Antibody variants against C. elegans galt-1

The surface this antibody Fv covers on galt-1, a beta-1,4-galactosyltransferase from Caenorhabditis elegans, is mostly loop, with a few strand residues and a short piece of helix. It offers exposed aliphatic side chains, several lysines and arginines, and stretches of accessible backbone. All structures here are computed models, and every binding outcome is a prediction drawn from them rather than a measurement.

Target sequence: KMSICVPALFGNGYDAKRIVEFIELNTLQGIEKIYIYTNQKELDGSMKKTLKYYSDNHKITLIDYTLPFREDGVWYHGQLATVTDCLLRNTGITKYTFFNDFDEFFVPVIKSRTLFETISGLFEDPTIGSQRTALKYINAKIKSAPYSLKNIVSEKRIETRFTKCVVRPEMVFEQGIHHTSRVIQDNYKTVSHGGSLLRVYHYKDK

Starting antibody: VH: QVQLVESGGGVVQPGRSLRLSCAASGFTFSSYFMNWVRQAPGKGLEWVAVIWREGDEEYYADSVEGRFTISRDNSKNTLYLQMNGLRAEDTAVYYCARELYETEMEFDYWGQGTLVTVSS VL: EIVLTQSPDFQSVTPKEKVTITCRASQNISSMLHWYQQKPDQSPKLLIKRASESFSGVPSRFSGSGSGTDFTLTINSLEAEDAAAYYCHQFYEYPYTFGPGTKVDIK

The predicted pose of the binder on its target:
Amino acid sequence: KMSICVPALFGNGYDAKRIVEFIELNTLQGIEKIYIYTNQKELDGSMKKTLKYYSDNHKITLIDYTLPFREDGVWYHGQLATVTDCLLRNTGITKYTFFNDFDEFFVPVIKSRTLFETISGLFEDPTIGSQRTALKYINAKIKSAPYSLKNIVSEKRIETRFTKCVVRPEMVFEQGIHHTSRVIQDNYKTVSHGGSLLRVYHYKDK
Amino acid sequence: QVQLVESGGGVVQPGRSLRLSCAASGFTFSSYFMNWVRQAPGKGLEWVAVIWREGDEEYYADSVEGRFTISRDNSKNTLYLQMNGLRAEDTAVYYCARELYETEMEFDYWGQGTLVTVSS
Amino acid sequence: EIVLTQSPDFQSVTPKEKVTITCRASQNISSMLHWYQQKPDQSPKLLIKRASESFSGVPSRFSGSGSGTDFTLTINSLEAEDAAAYYCHQFYEYPYTFGPGTKVDIK
């Protein structure tokens, strides 16, 4: 019913602990599949084993993705290609698809509601194809504990320049990294959520 | 039993400042979002501000943003509202209310209110 | 910001008659709406949460319905103690807003 598309290419710069936390915490929230794009030849052996475990247990879909040309000239288009591929993989299959990075979590504000219940409420209007939400930063280095979706304490300011989307995949024609660029029909909508029910937390290292 | 007791209201001149307090007892204060809601004499309710459990998030009504600051001290079980640049239209009874984020974000208990009058 | 409107502004009603109060939102807010009652010279009290769920201790004559943009509070048989102002409140997004209120008096 819910999936995550990670637009950024996964590489060796990610801590294995963080990836395990990302997958486990989102699975606990009811995410059924996470789509990860990476050049598998560049992964170290420990990371390959970790990703294989989750792939074998049907928690992730790992897609081998290698740009055939130099990244500095096509970086933006490379991420758009992964977003588009992932959108198409979910069309007709997944009810709600989230587009976020490995250090970002969509979290319901109301503790008694699941993520699915929260998203279903935000999409009650059947013409809504996309919800975008501003993010809040969490300093991941202040505490020694792993990432926690419980008792979150974030920085006071809201980042409005970089938003993240959850969509109905069947209603989206063109998805961007921070917004839905085009819906499939004129009467379908993209909307912004003001933060009272759903929040995106970005765990930063600095 | 749950209690919320507002204080700090009074008569002030326009442009001046006032700080309201709300003393909480009978519940675990740090487990609740806290709100200020005001009501001008003879008028309806107007939401003013919310602060989350750890004071890490605050939101304001457009009419007060930039002038009012909501804050809390969980060690003293006290909610505050710092009101700067007061105007005649800020004249109201100010209520504090706790918000149950565990259930449906309802304001299940309200204080008695404290009157702020802004007049020359 | 989400604007809530209420109708009527004021009702004077004979005891035991039915009272109907409507609240309209400027956009779809799902069921993210609460109803509050405020008796004269008192603080507001919660009546109905999430459009239709009665709060603890609220008499069964009070009921709520609606979703999306149109919401209704109903008092099936008005009693004297129900003379009050009634406010809808949306919690769908910040800034939170209240409706302007509906005053209900006894004839």
């Amino acid at each position: 019913k819910m999936s995550i598309c990670v637009p950024a290419l996964f590489g060796n710069g990610y801590d294995a602990k963080r990836i395990v936390e990302f997958i486990e915490l989102n699975t606990l929230q009811g995410i059924e599949k996470i789509y990860i794009y990476t050049n598998q030849k560049e992964l170290d052996g420990s990371m390959k084993k970790t990703l294989k475990y989750y792939s074998d247990n049907h928690k992730i879909t790992l897609i081998d993705y290698t740009l055939p040309f130099r990244e500095d000239g096509v970086w933006y288009h490379g991420q758009l290609a992964t977003v588009t591929d992932c959108l198409l993989r979910n069309t007709g299959i997944t009810k709600y698809t989230f587009f976020n990075d490995f250090d970002e979590f969509f979290v319901p504000v109301i503790k008694s509601r699941t993520l699915f219940e929260t998203i279903s409420g935000l999409f009650e209007d059947p013409t809504i194809g996309s919800q975008r939400t501003a993010l809040k930063y969490i300093n991941a280095k202040i505490k020694s504990a792993p990432y926690s979706l419980k008792n979150i304490v974030s920085e006071k300011r809201i980042e409005t320049r970089f938003t993240k989307c959850v969509v109905r995949p069947e209603m989206v024609f063109e998805q961007g990294i921070h917004h839905t660029s085009r819906v499939i029909q004129d009467n379908y909508k993209t909307v912004s959520h003001g933060g009272s029910l759903l929040r995106v937390y970005h765990y930063k290292d600095k | 039993q749950v209690q919320l007791v507002e204080s700090g209201g009074g008569v002030v001149q326009p442009g001046r400042s006032l700080r309201l307090s709300c003393a909480a007892s009978g519940f675990t204060f740090s487990s609740y979002f806290m709100n200020w809601v005001r009501q001008a004499p003879g008028k309806g309710l107007e939401w003013v501000a919310v602060i989350w459990r750890e004071g890490d998030e605050e939101y304001y009504a457009d009419s007060v943003e930039g002038r009012f600051t909501i804050s809390r001290d969980n060690s003293k079980n006290t909610l505050y509202l710092q009101m700067n640049g007061l105007r005649a239209e800020d004249t109201a009874v100010y209520y504090c209310a706790r918000e149950l984020y565990e259930t449906e974000m309802e304001f299940d208990y309200w204080g008695q209110g404290t009157l702020v009058t802004v007049s020359s | 910001e989400i604007v809530l409107t209420q109708s009527p502004d004021f009702q004077s009603v004979t005891p035991k008659e039915k009272v109907t109060i409507t609240c309209r939102a400027s956009q779809n807010i799902s069921s993210m709406l609460h109803w509050y009652q405020q008796k004269p010279d008192q603080s507001p009290k919660l009546l109905i949460k999430r459009a239709s769920e009665s709060f603890s201790g609220v008499p069964s004559r009070f009921s709520g319905s609606g979703s999306g943009t149109d919401f209704t509070l109903t008092i099936n048989s008005l009693e004297a103690e129900d003379a009050a102002a009634y406010y809808c409140h949306q919690f769908y997004e910040y800034p939170y807003t209240f409706g302007p209120g509906t005053k209900v008096d006894i004839k």

Numbering is sequential along each chain and follows no antibody scheme. Heavy-chain CDR3 lies along the target loop from I110 to R113, while heavy-chain F33 and W52 rest against target V109. Heavy-chain CDR2 meets the target's N151 to I158 stretch and pairs its acids with target K136, K156 and R199. Light-chain CDR3 covers target G195 to L197, and light-chain CDR1 reaches the target helix at G121 and E124. Each mutant is built on the template, meaning the best design so far, which at first is the starting antibody.

1. If light-chain E93→N is applied to the template, predicted binding goes up sharply. The glutamate, in CDR3, touches the target only through a backbone hydrogen bond to S196. Asparagine keeps that bond, lies against target H193, and hydrogen bonds to both H193 and the backbone of target G194. The shorter amide can donate hydrogen bonds as a carboxylate cannot, which probably suits this loop. Heavy-chain Y101 and E102 lose backbone bonds to target K111 and S112, apparently a lesser cost. This mutant becomes the template.

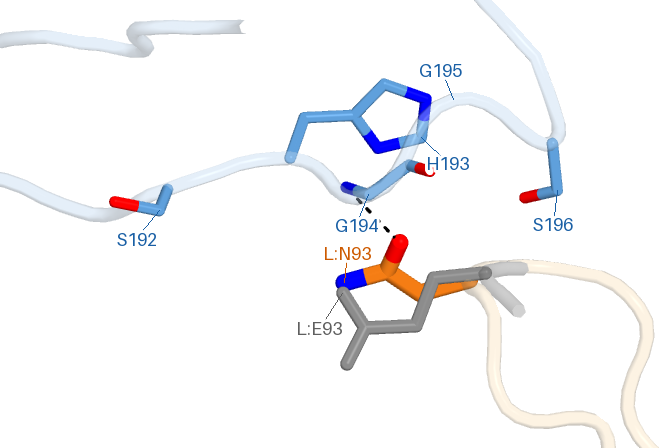
Light-chain E93→N beside target S192 to S196, with the old side chain gray, the new one orange and target residues blue. Dashes in these pictures mark polar contacts in a single prediction; the discussion ignores those that don't recur across predictions.

2. In the presence of heavy-chain D56→Q + light-chain Y94→L, modelled binding appears greatly diminished. In the template, the CDR2 aspartate hydrogen bonds to the side chain and backbone of target S154, and the CDR3 tyrosine lies over target G195 and S196. The mutant cannot be placed reliably on the target, so its contacts cannot be read. Lengthening the polar side chain or removing the flat ring could each be responsible, and the template stays.

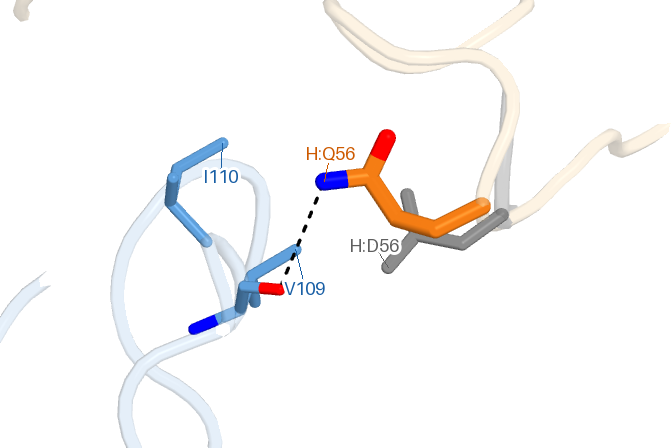
Heavy-chain D56→Q with target V109 and I110, the template laid onto the mutant's pose.

3. Upon heavy-chain F33→M + M105→I, the complex is predicted to form far less readily. These template residues, in CDR1 and CDR3, cover the adjacent target side chains V109 and I110, and the mutant finds no convincing placement. Both replacements are hydrophobic, so shape may be the trouble, whether from the lost ring or the added beta branch. Neither is kept.

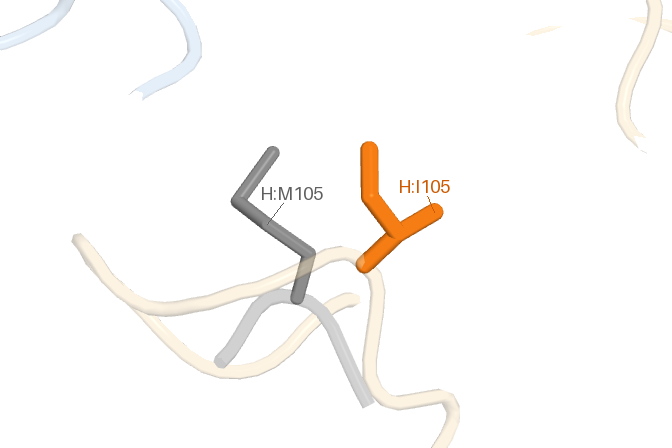
Heavy-chain M105→I, with the template superimposed on the mutant's pose.

4. Against the target, heavy-chain M105→F + light-chain N93→Q makes for a much worse predicted binder. The modelled orientation is too uncertain to interpret. A rigid ring may fit poorly where methionine meets target I110, and glutamine's extra methylene may carry the amide past target H193 and G194. The two effects cannot be separated, and the template stands.

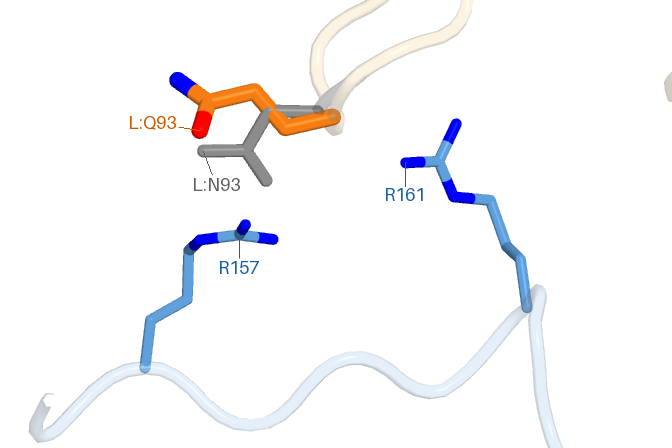
Light-chain N93→Q with target R157 and R161, the template overlaid on the mutant's pose.

5. If heavy-chain R53→H + M105→L is applied, binding is expected to go up. The CDR2 arginine hydrogen bonds to target N151, whereas the histidine has no consistent partner in this model. Leucine takes over methionine's contact with target I110. Nearby, heavy-chain Y101 and E102 regain backbone bonds to target K111 and S112, although light-chain Y92 slips off target L197. Leucine may seat heavy-chain CDR3 better, or removing an arginine may help near a basic surface. Neither can take the credit alone, and both enter the template.

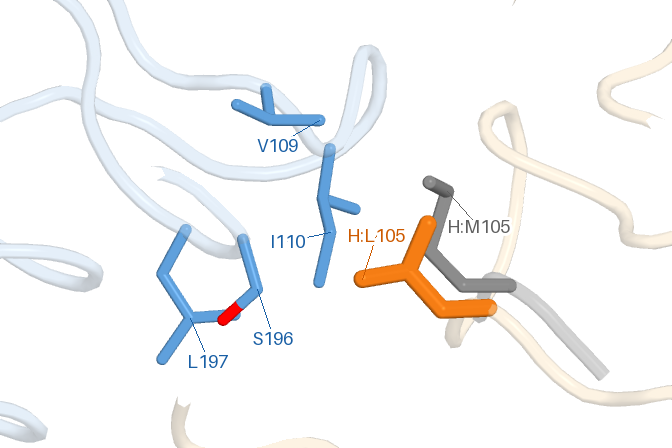
Heavy-chain M105→L among target V109, I110, S196 and L197.

6. With heavy-chain D56→H present, computed binding appears essentially unaffected. The aspartate's side-chain bonds to target S154 and its backbone bond to target K136 give way to packing against target I152 and a backbone bond to S154. Heavy-chain E54 also loses touch with target V153. This looks like an even exchange of contacts, and the template keeps aspartate.

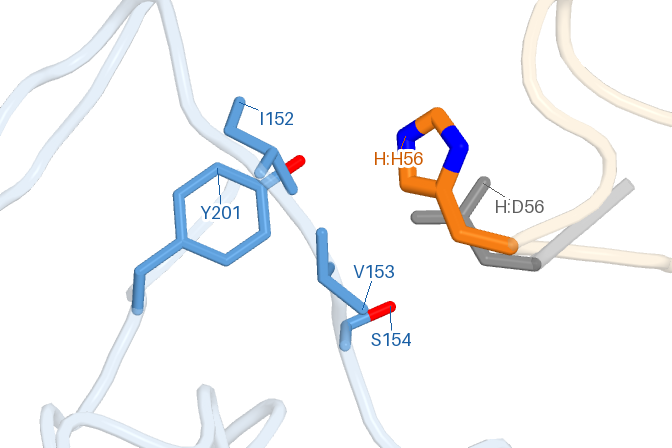
Heavy-chain D56→H with target I152, V153, S154 and Y201.

7. Upon heavy-chain E104→S, the complex is predicted to form about as readily. This CDR3 glutamate makes a salt bridge with target R113, while serine merely grazes target I110. Heavy-chain E102 and T103 also give up contacts with target K111 and S112. The bridge seems to add little net benefit, perhaps because pairing the charges barely repays their loss of water. Serine is not carried forward.

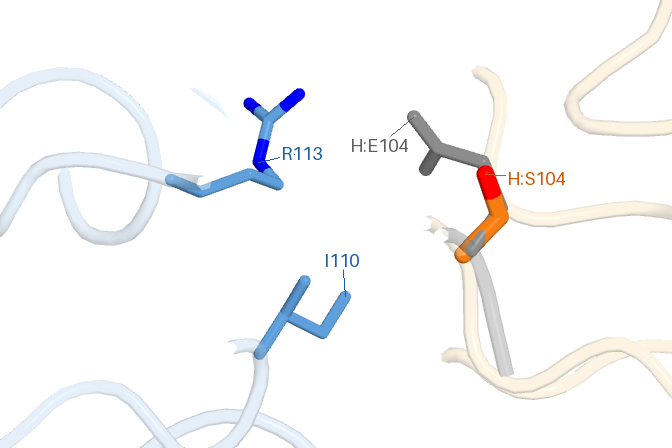
Heavy-chain E104→S with target I110 and R113.

8. Heavy-chain E104→N makes for a practically unchanged binder in the prediction. The neutral amide only brushes target I110 and R113, so the salt bridge is again gone, as is the one between heavy-chain E58 and target K156. A second neutral replacement without a clear penalty suggests that charge is optional here. The template is retained.

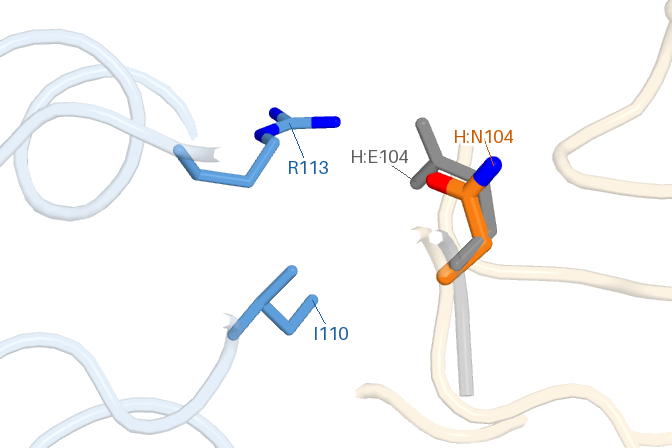
Heavy-chain E104→N next to target I110 and R113.

9. If heavy-chain E54→N + L105→M is applied, predicted binding goes down steeply. In the template these residues lie against target V153 and I110 respectively, and the mutant has no dependable docking. Methionine served in earlier templates, which casts some suspicion on the asparagine, but those templates also had heavy-chain R53. Since mutant 6 loses the V153 contact harmlessly, the contacts do not explain a drop this large. Both substitutions are left behind.

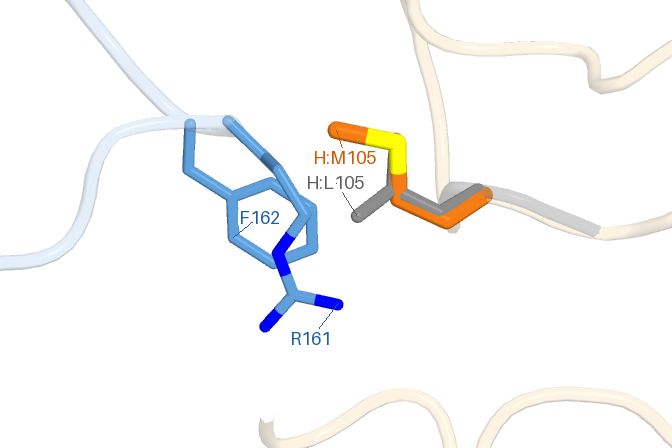
Heavy-chain L105→M with target R161 and F162, the template laid onto the mutant's pose.

10. In the presence of heavy-chain E104→D, modelled binding appears slightly enhanced. Aspartate makes the same salt bridge to target R113, and no other contact changes to account for the gain. A shorter side chain may give up less freedom in forming the pair, a modest advantage that would fit the indifference to serine and asparagine. This mutant becomes the template.

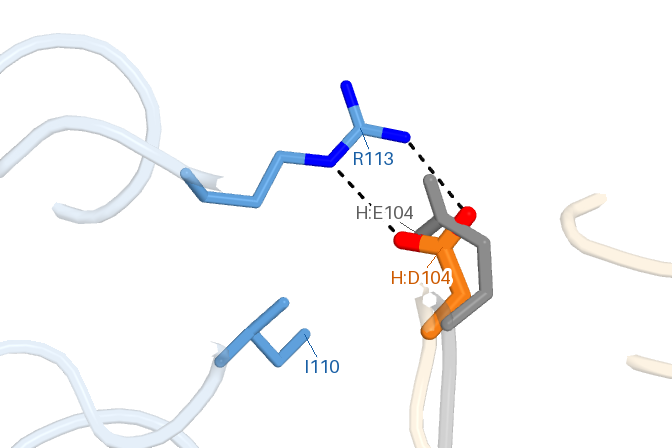
Heavy-chain E104→D alongside target I110 and R113.

11. Upon light-chain Y94→H, the complex is expected to form far less readily. The tyrosine covers target G195 and S196, and with histidine the antibody has no well-defined position. Glycine leaves its backbone open to a broad ring, and the smaller, more polar imidazole probably covers it poorly. This single substitution shows that the position is sensitive, so losing the tyrosine could also be enough to explain mutant 2. Tyrosine stays.

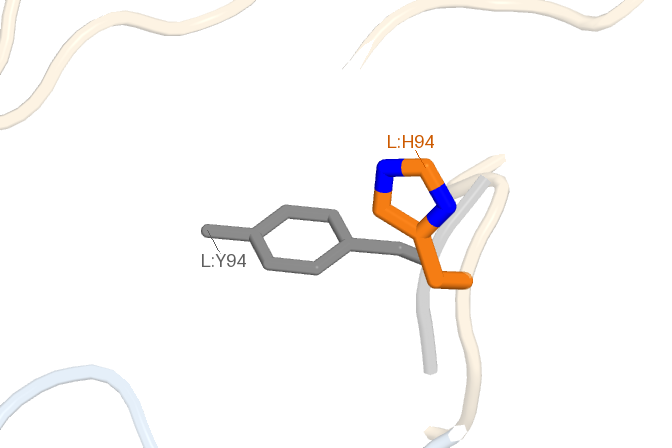
Light-chain Y94→H, with the template superimposed on the mutant's pose.

12. Against the target, heavy-chain E58→W makes for a binder of much the same predicted strength. The salt bridge to target K156 disappears, and tryptophan finds no lasting contact. Its CDR2 neighbours adjust: heavy-chain D56 pairs with target K136 and leans on K156, while heavy-chain E57 shifts its packing from target K136 to I158. This acidic loop may have enough alternatives to absorb the loss. The template keeps glutamate.

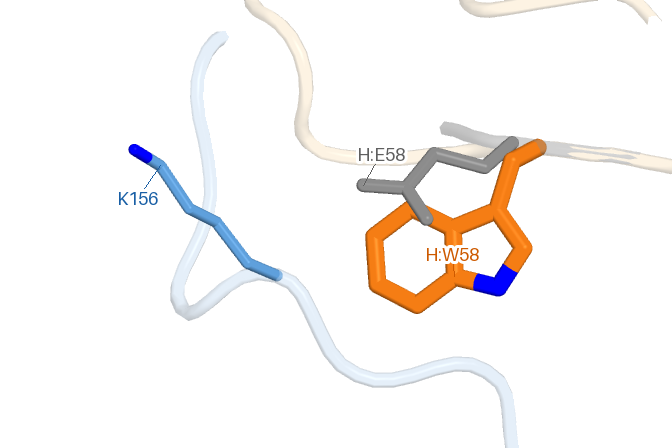
Heavy-chain E58→W with target K156.

13. If light-chain N28→H + Y94→T is applied, computed binding falls a long way. The template's CDR1 asparagine sits against target E124 and D125, and its tyrosine against target G195 and S196. No trustworthy arrangement emerges for the mutant. Given mutant 11, the missing ring is the likelier cause, though the histidine may contribute. Neither substitution is adopted.

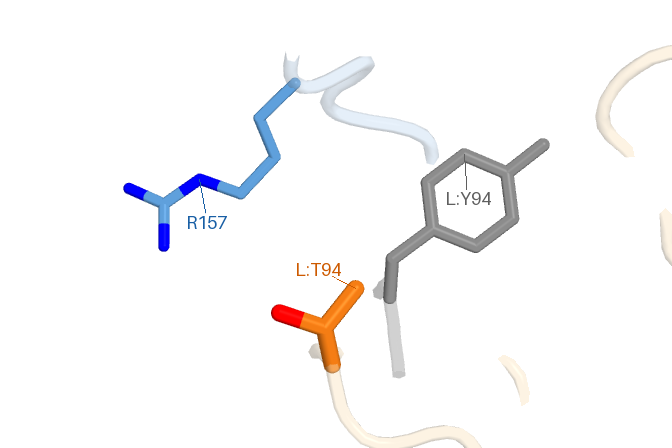
Light-chain Y94→T with target R157, the template overlaid on the mutant's pose.

14. In the presence of light-chain R50→E, predicted binding appears about the same. The CDR2 arginine lies against target R113 despite their like charges, and glutamate turns that encounter into a salt bridge. However, heavy-chain E102 loses its salt bridge and packing with target K111, and heavy-chain T103 loses its backbone bond to target S112. These losses plausibly cancel the local gain, and the template is unchanged.

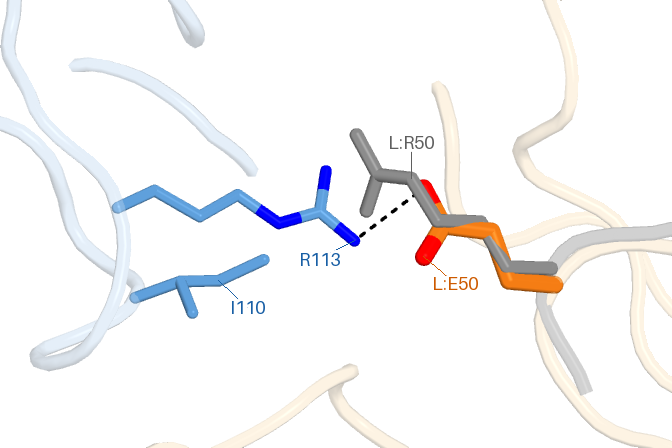
Light-chain R50→E with target I110 and R113.

The best design overall is mutant 10, which carries light-chain E93→N and heavy-chain R53→H + E104→D + M105→L. It is predicted to bind far better than the starting antibody. Its interface is modelled with confidence, and in this model heavy-chain H53 does reach target N151.

Final antibody: VH: QVQLVESGGGVVQPGRSLRLSCAASGFTFSSYFMNWVRQAPGKGLEWVAVIWHEGDEEYYADSVEGRFTISRDNSKNTLYLQMNGLRAEDTAVYYCARELYETDLEFDYWGQGTLVTVSS VL: EIVLTQSPDFQSVTPKEKVTITCRASQNISSMLHWYQQKPDQSPKLLIKRASESFSGVPSRFSGSGSGTDFTLTINSLEAEDAAAYYCHQFYNYPYTFGPGTKVDIK

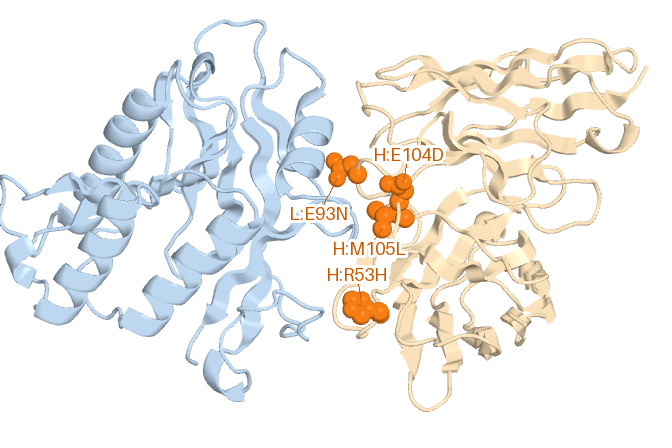
The whole final complex, with the target pale blue, the antibody pale orange and the side chains that differ from the start as orange spheres.

The predictions favor, above all, a close fit between light-chain CDR3 and the target loop from H193 to L197. That means asparagine at light-chain 93 to hydrogen bond with the loop, and tyrosine at light-chain 94 to cover target G195 and S196. Over target V109 and I110, the favored design places aromatic heavy-chain F33 and W52 and aliphatic heavy-chain L105, whose benefit is seen only together with heavy-chain H53.

Individual charge pairs count for less. Aspartate is slightly preferred at heavy-chain 104, but removing the salt bridge there or at heavy-chain 58, or adding one at light-chain 50, leaves predicted binding about level. The clearest thing to avoid is replacing light-chain Y94. Heavy-chain F33→M, E54→N and D56→Q, isoleucine or phenylalanine at heavy-chain 105, and light-chain N28→H and N93→Q also deserve caution, although each appears only in a double mutant.